# Shaping an antibody to a DUF6916 protein

A phenylalanine on a β-strand, with valines nearby and a glutamine-bearing loop alongside, marks the binding site on this target, a DUF6916 domain-containing protein from Xanthomonadales. The binder is an antibody Fv, numbered sequentially along each chain. All structures and outcomes here are computed predictions, unverified by experiment.

Target sequence: MNIAIHEISADTFANLGDGTIDIARADGSRLSLRLHGVSPLGAHGPRPVPPFSAILIAPDGTQLAQGVYALEHPTLGQLELFLVPIAPKDGQPAYEIVFN

Starting binder: VH: EVQLVESGGGLVQPGGSLRLSCAASGFGDGIYLDSWVRQAPGKGLEWVASINEQFGYTDYADSVKGRFTISADTSKNTAYLQMNSLRAEDTAVYYCARLELSIQAITLWGQGTLVTVSS VL: DIQMTQSPSSLSASVGDRVTITCRASQDVYNYLAWYQQKPGKAPKLLIYSASTLQSGVPSRFSGSGSGTDFTLTISSLQPEDFATYYCQQSFYVRLTFGQGTKVEIK

The heavy chain begins over the target's strand residues Val68, Phe82 and Val84, while the light chain meets mainly the loop from Gln63 to Gln66. Each step is compared with the current lead, the best design up to that point.

## Step 1: Light-chain Tyr32→Trp

What happens to affinity when light-chain Tyr32→Trp is introduced?

Prediction: Affinity falls. In CDR-L1, Tyr32 rests against target Ala65. With tryptophan, the model cannot place the binder reliably, so the new contacts are unknown. The larger ring system may be too bulky beside this loop. The starting design remains the current lead.

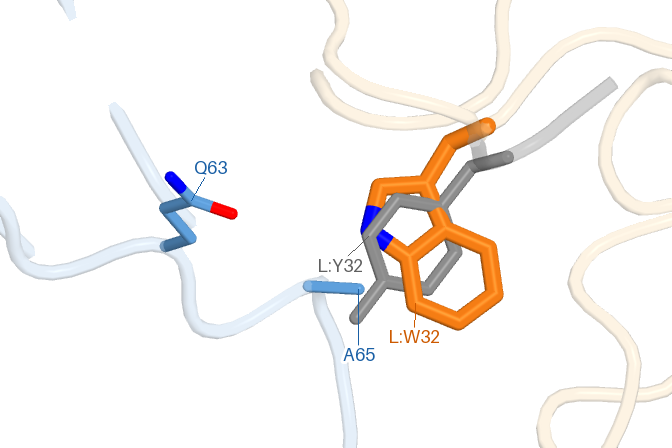
Light-chain Tyr32→Trp beside target Gln63 and Ala65, with the old side chain gray, the new one orange and target residues blue. Throughout, dashed lines are the polar contacts of just the one model drawn; some don't hold up in repeat predictions, and the text doesn't count them.

## Step 2: Light-chain Tyr32→Arg

Does light-chain Tyr32→Arg leave affinity intact?

Prediction: No, affinity drops. Again no dependable pose emerges. A flexible, charged arginine is plausibly a poor substitute for a flat ring against the methyl group of target Ala65. Tyr32 stays.

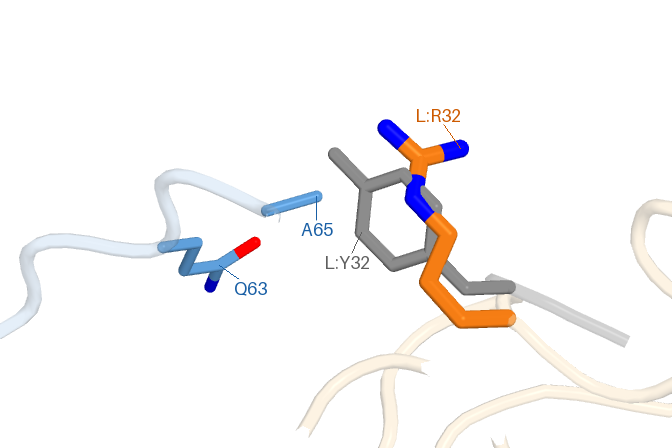
Light-chain Tyr32→Arg with target Gln63 and Ala65.

## Step 3: Heavy-chain Ile31→Tyr / light-chain Tyr30→Phe

What happens to binding when the binder carries heavy-chain Ile31→Tyr / light-chain Tyr30→Phe?

Prediction: Binding probably improves. In CDR-H1, isoleucine contacts target Val68; tyrosine keeps that contact, lies against target Glu80 and hydrogen-bonds to it. In CDR-L1, phenylalanine meets target Gln63 just as tyrosine does. The added reach to Glu80 is an appealing explanation, but the two mutations are not separated. Both enter the current lead.

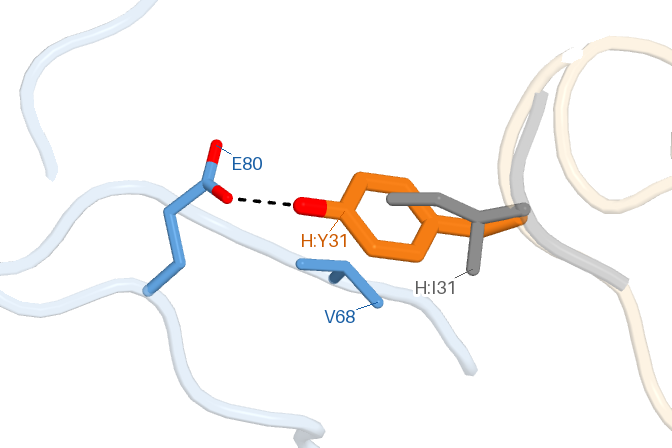
Heavy-chain Ile31→Tyr with target Val68 and Glu80.

## Step 4: Heavy-chain Tyr31→Leu

Does heavy-chain Tyr31→Leu make the binder stickier?

Prediction: No, less sticky. Leucine only grazes target Val68 and gives up both the packing and the hydrogen bond with target Glu80. A new contact between light-chain Tyr93 and target Ile86 does not make up the difference. Position 31 appears to benefit from tyrosine's length and polar tip, and Tyr31 is retained.

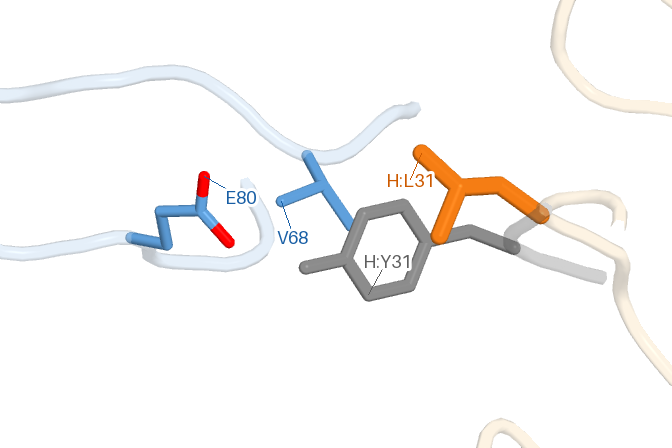
Heavy-chain Tyr31→Leu with target Val68 and Glu80.

## Step 5: Heavy-chain Tyr57→Asn / light-chain Tyr93→His

Would heavy-chain Tyr57→Asn / light-chain Tyr93→His be preferred over the current lead?

Prediction: No, the current lead binds far better. Tyr57 in CDR-H2 covers target Phe82, Val84 and Val98, while Tyr93 in CDR-L3 leans on target Pro85. The variant has no trustworthy pose. Small, polar asparagine seems ill suited to that hydrophobic patch, though histidine may share the blame. Neither mutation is kept.

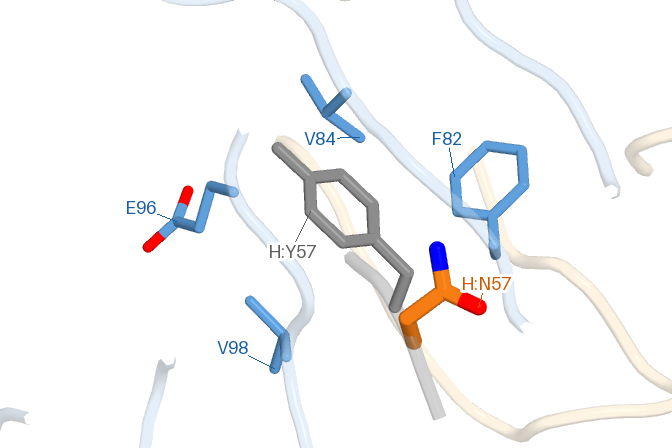
Heavy-chain Tyr57→Asn, laid onto the earlier design's pose, with target Phe82, Val84, Glu96 and Val98.

## Step 6: Light-chain Phe92→Trp

How does affinity respond to light-chain Phe92→Trp?

Prediction: Affinity falls sharply. Phe92 in CDR-L3 fits against target Gln63, Leu64, Ala65 and Pro85, and its backbone hydrogen-bonds to that of target Gln66. Tryptophan leaves the pose uncertain. Its extra bulk could push the loops apart and disrupt their backbone pairing. Phe92 stays.

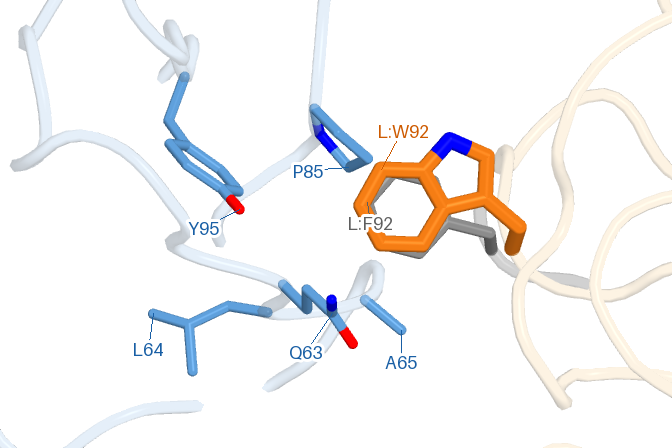
Light-chain Phe92→Trp with target Gln63, Leu64, Ala65, Pro85 and Tyr95.

## Step 7: Light-chain Tyr93→Ile

Is affinity preserved with light-chain Tyr93→Ile?

Prediction: No, affinity drops. Isoleucine still touches target Pro85. Elsewhere, heavy-chain Gln104 gains a hydrogen bond to target Gln66, and light-chain Phe92 loses contact with target Gln63. These shifts do not clearly explain the decline; perhaps a side chain branched close to the backbone sits awkwardly in this loop. The current lead is unchanged.

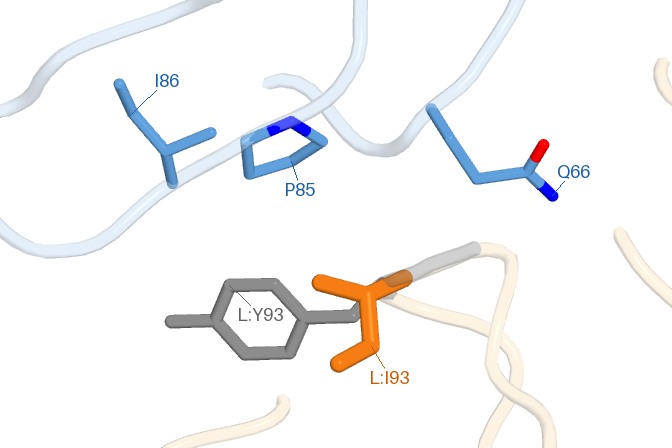
Light-chain Tyr93→Ile with target Gln66, Pro85 and Ile86.

## Step 8: Heavy-chain Tyr57→Trp

What happens to binding when the binder carries heavy-chain Tyr57→Trp?

Prediction: Binding probably deteriorates a great deal. Tyrosine's fit over target Phe82, Val84 and Val98 gives way to an unresolved pose. Tryptophan also offers an aromatic surface, so the result suggests that shape matters here as well as hydrophobicity. Tyr57 is retained.

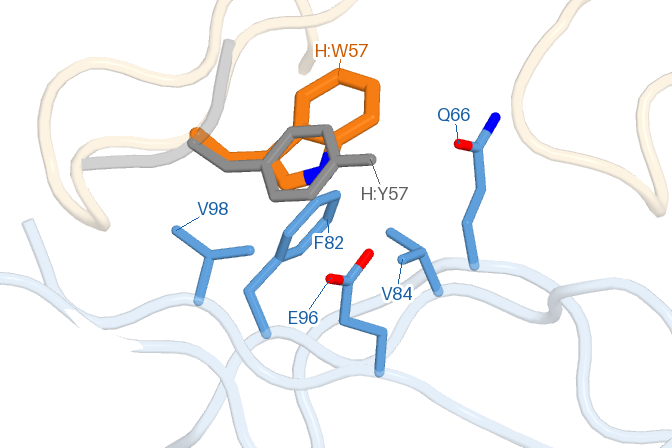
Heavy-chain Tyr57→Trp with target Gln66, Phe82, Val84, Glu96 and Val98.

## Step 9: Heavy-chain Asn52→Ala

Does heavy-chain Asn52→Ala make the binder stickier?

Prediction: Yes, stickier. Asparagine in CDR-H2 has no consistent contact with the target, whereas alanine nestles against target Phe82. Heavy-chain Phe55 loses its contact with target Glu80 in the process. A methyl group likely suits the aromatic ring better than a polar amide, which is costly to shield from water without a hydrogen-bond partner. Ala52 joins the current lead.

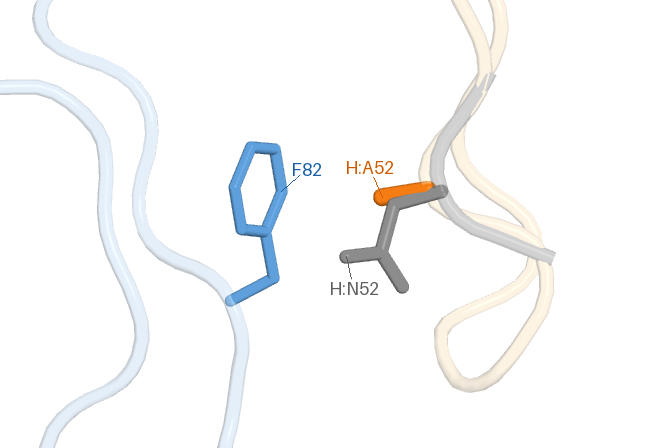
Heavy-chain Asn52→Ala with target Phe82.

## Step 10: Heavy-chain Tyr31→Phe / Leu33→Lys

Would heavy-chain Tyr31→Phe / Leu33→Lys be preferred for engaging the target?

Prediction: No, the current lead binds better. Phe31 still lies on target Val68 and Glu80 but lacks the hydroxyl for the hydrogen bond. Also in CDR-H1, Leu33 only brushes target Gln66 and Phe82, while lysine hydrogen-bonds to Gln66. Heavy-chain Tyr57 loses target Val98, and light-chain Tyr93 loses target Pro85. The missing hydroxyl, a charge near a hydrophobic patch, or both could be responsible. The pair is set aside.

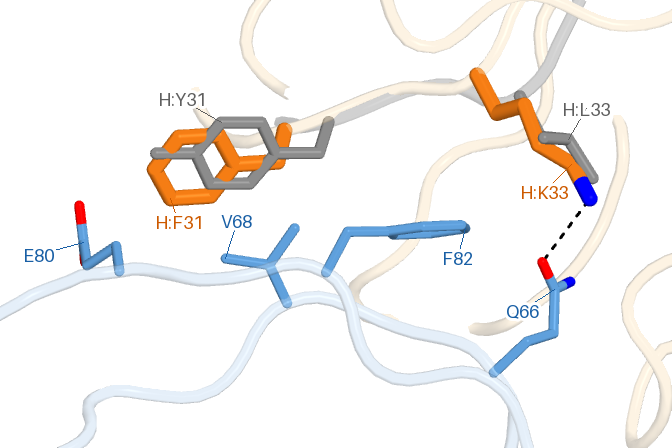
Heavy-chain Tyr31→Phe / Leu33→Lys with target Gln66, Val68, Glu80 and Phe82.

## Step 11: Heavy-chain Tyr31→His / light-chain Phe30→His

What happens to affinity when heavy-chain Tyr31→His / light-chain Phe30→His is introduced?

Prediction: Affinity falls. His31 keeps target Val68 but no longer engages target Glu80, while His30 preserves the contact with target Gln63. As with leucine and phenylalanine at heavy-chain 31, a lost Glu80 hydrogen bond accompanies the decline, although the light-chain mutation may contribute. Neither histidine is carried forward.

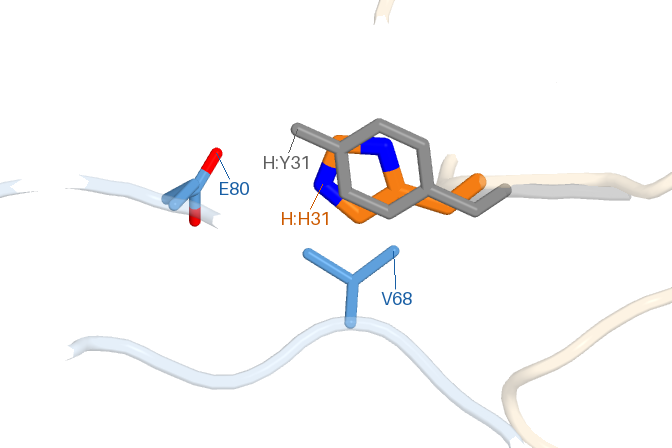
Heavy-chain Tyr31→His with target Val68 and Glu80.

## Step 12: Heavy-chain Leu101→Phe

Does heavy-chain Leu101→Phe leave affinity intact?

Prediction: No, affinity actually increases. From CDR-H3, leucine contacts target Phe82. Phenylalanine keeps that partner and spreads across target Gln66, Gly67 and Val68. Because glycine has no side chain, it plausibly leaves room for a flat ring to lie close to the strand. Phe101 becomes part of the current lead.

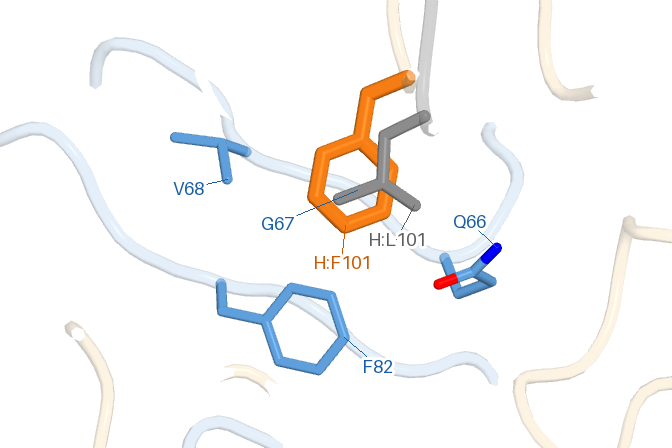
Heavy-chain Leu101→Phe with target Gln66, Gly67, Val68 and Phe82.

## Step 13: Light-chain Tyr93→Arg

What happens to binding when the binder carries light-chain Tyr93→Arg?

Prediction: Binding probably stays level. Arginine maintains the contact with target Pro85 and extends to target Ile86, perhaps using its hydrocarbon stem in place of the ring. Light-chain Phe92 loses target Gln63, as it does with isoleucine at 93, so that loss alone is unlikely to explain the earlier decline. With no clear gain, Tyr93 stays.

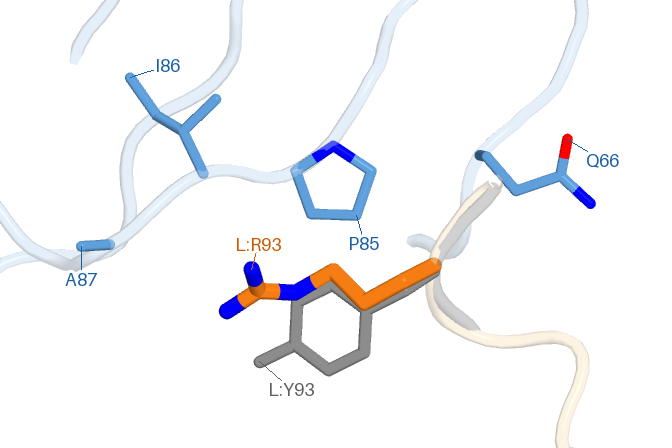
Light-chain Tyr93→Arg with target Gln66, Pro85, Ile86 and Ala87.

## Step 14: Heavy-chain Tyr57→Ser / light-chain Phe92→Leu

Does heavy-chain Tyr57→Ser / light-chain Phe92→Leu make the binder stickier?

Prediction: No, much less sticky. Ser57 touches target Phe82 but gives up Val84 and Val98. Leu92 keeps target Ala65 and the backbone bond to Gln66, but loses Gln63, Leu64 and Pro85. Light-chain Ser91 also loses its backbone hydrogen bond to target Gln66, while heavy-chain Gln104 picks up target Ala65. Both smaller side chains leave surface uncovered, and their shares of the loss cannot be separated. The current lead stands.

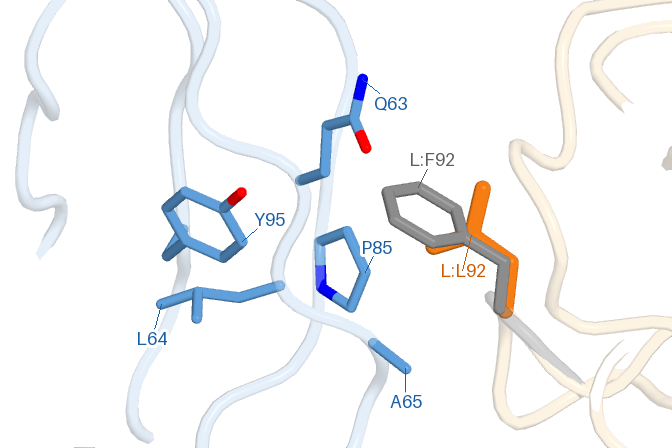
Light-chain Phe92→Leu with target Gln63, Leu64, Ala65, Pro85 and Tyr95.

## Step 15: Heavy-chain Phe55→Val

Would heavy-chain Phe55→Val be preferred over the current lead?

Prediction: No, the current lead binds far better. Phe55 in CDR-H2 spans target Val68, Leu81 and Phe82. Valine still meets Val68 and Phe82 but falls short of Leu81. The size of the loss suggests that filling this space matters more than simply being hydrophobic. Phe55 is kept.

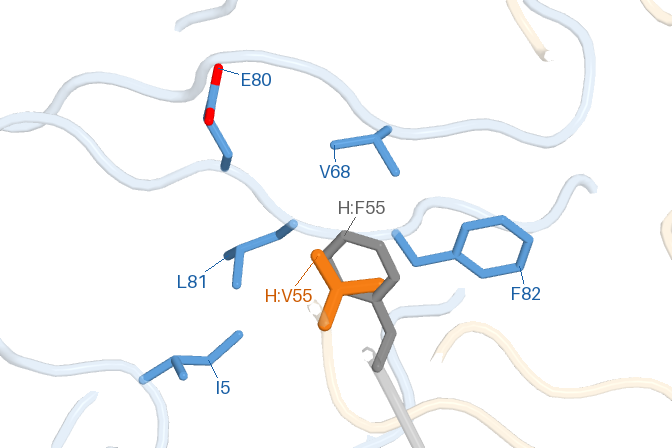
Heavy-chain Phe55→Val with target Ile5, Val68, Glu80, Leu81 and Phe82.

## Step 16: Heavy-chain Phe55→Tyr / Phe101→Leu

How does affinity respond to heavy-chain Phe55→Tyr / Phe101→Leu?

Prediction: Affinity falls steeply. Tyr55 keeps target Val68, Leu81 and Phe82 and adds Glu80, without hydrogen-bonding to it. Leu101 touches target Gln66, Gly67 and Phe82 but loses Val68. Reversing step 12 likely explains part of the decline. An unpartnered hydroxyl at 55 may add to it, but that mutation is not examined alone. Both phenylalanines stay.

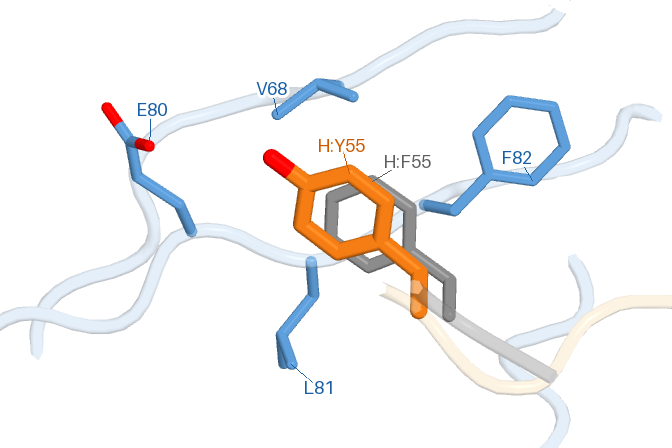
Heavy-chain Phe55→Tyr with target Val68, Glu80, Leu81 and Phe82.

## Step 17: Light-chain Tyr32→Phe

Does light-chain Tyr32→Phe leave affinity intact?

Prediction: Yes, affinity is intact. In the current lead, Tyr32 rests on target Ala65 and also hydrogen-bonds to the backbone of target Gln63. Phenylalanine keeps the packing and drops the bond. Taken with the tryptophan and arginine results, this suggests that the ring's size and shape matter more than its hydroxyl. The current lead keeps Tyr32.

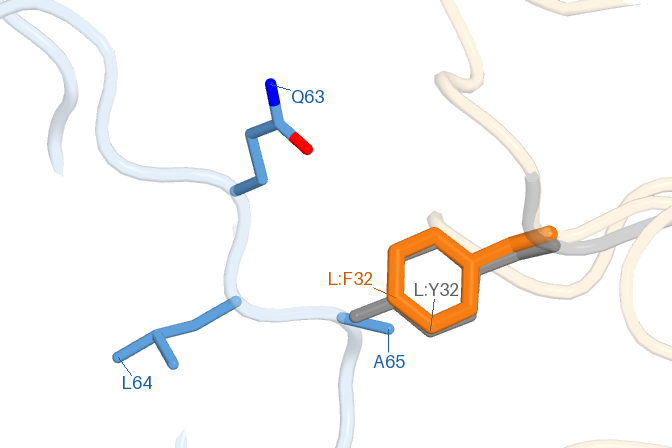
Light-chain Tyr32→Phe with target Gln63, Leu64 and Ala65.

## The final design

The best design overall comes from step 12 and carries heavy-chain Ile31→Tyr / Asn52→Ala / Leu101→Phe and light-chain Tyr30→Phe. It is predicted to bind far better than the starting design, and its interface is modelled with confidence.

Final binder: VH: EVQLVESGGGLVQPGGSLRLSCAASGFGDGYYLDSWVRQAPGKGLEWVASIAEQFGYTDYADSVKGRFTISADTSKNTAYLQMNSLRAEDTAVYYCARLEFSIQAITLWGQGTLVTVSS VL: DIQMTQSPSSLSASVGDRVTITCRASQDVFNYLAWYQQKPGKAPKLLIYSASTLQSGVPSRFSGSGSGTDFTLTISSLQPEDFATYYCQQSFYVRLTFGQGTKVEIK

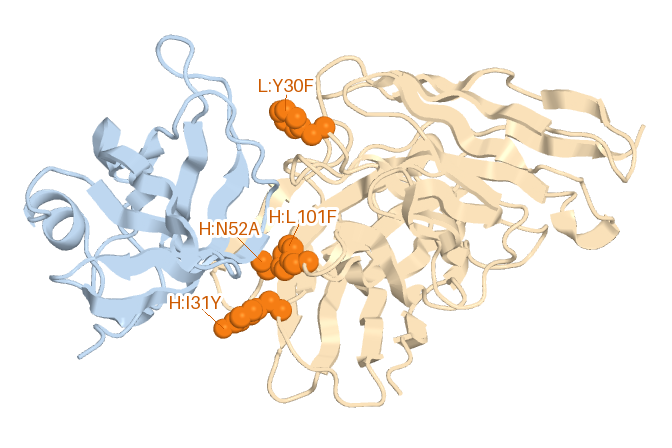
The whole final complex, with the target pale blue, the binder pale orange and the side chains that differ from the start as orange spheres.

## What this target wants from a binder

The predictions favor a close-fitting hydrophobic cover around target Phe82: phenylalanine at heavy-chain 55 and 101, tyrosine at 57 and a small alanine at 52. At the edge of that patch, they favor tyrosine at heavy-chain 31, long enough to lie on target Val68 and hydrogen-bond to Glu80.

Along the target's Gln63–Gln66 loop, they favor phenylalanine at light-chain 92 and either tyrosine or phenylalanine at light-chain 32. Light-chain Phe30 meets target Gln63, though its own contribution is unresolved, and light-chain 93 accepts tyrosine or arginine against target Pro85. The modelled interface also includes hydrogen bonds to target Gln66 from heavy-chain Gln104 and the backbones of light-chain Ser91 and Phe92, and to target Asn100 from the backbone of heavy-chain Gly56.

The predictions argue against tryptophan at heavy-chain 57 or light-chain 32 and 92, arginine at light-chain 32, and isoleucine at light-chain 93. They also discourage shrinking the rings at heavy-chain 31, 55 and 101 and, on the evidence of paired mutations, at heavy-chain 57 and light-chain 92. Overall, they favor single aromatic rings matched to the available space.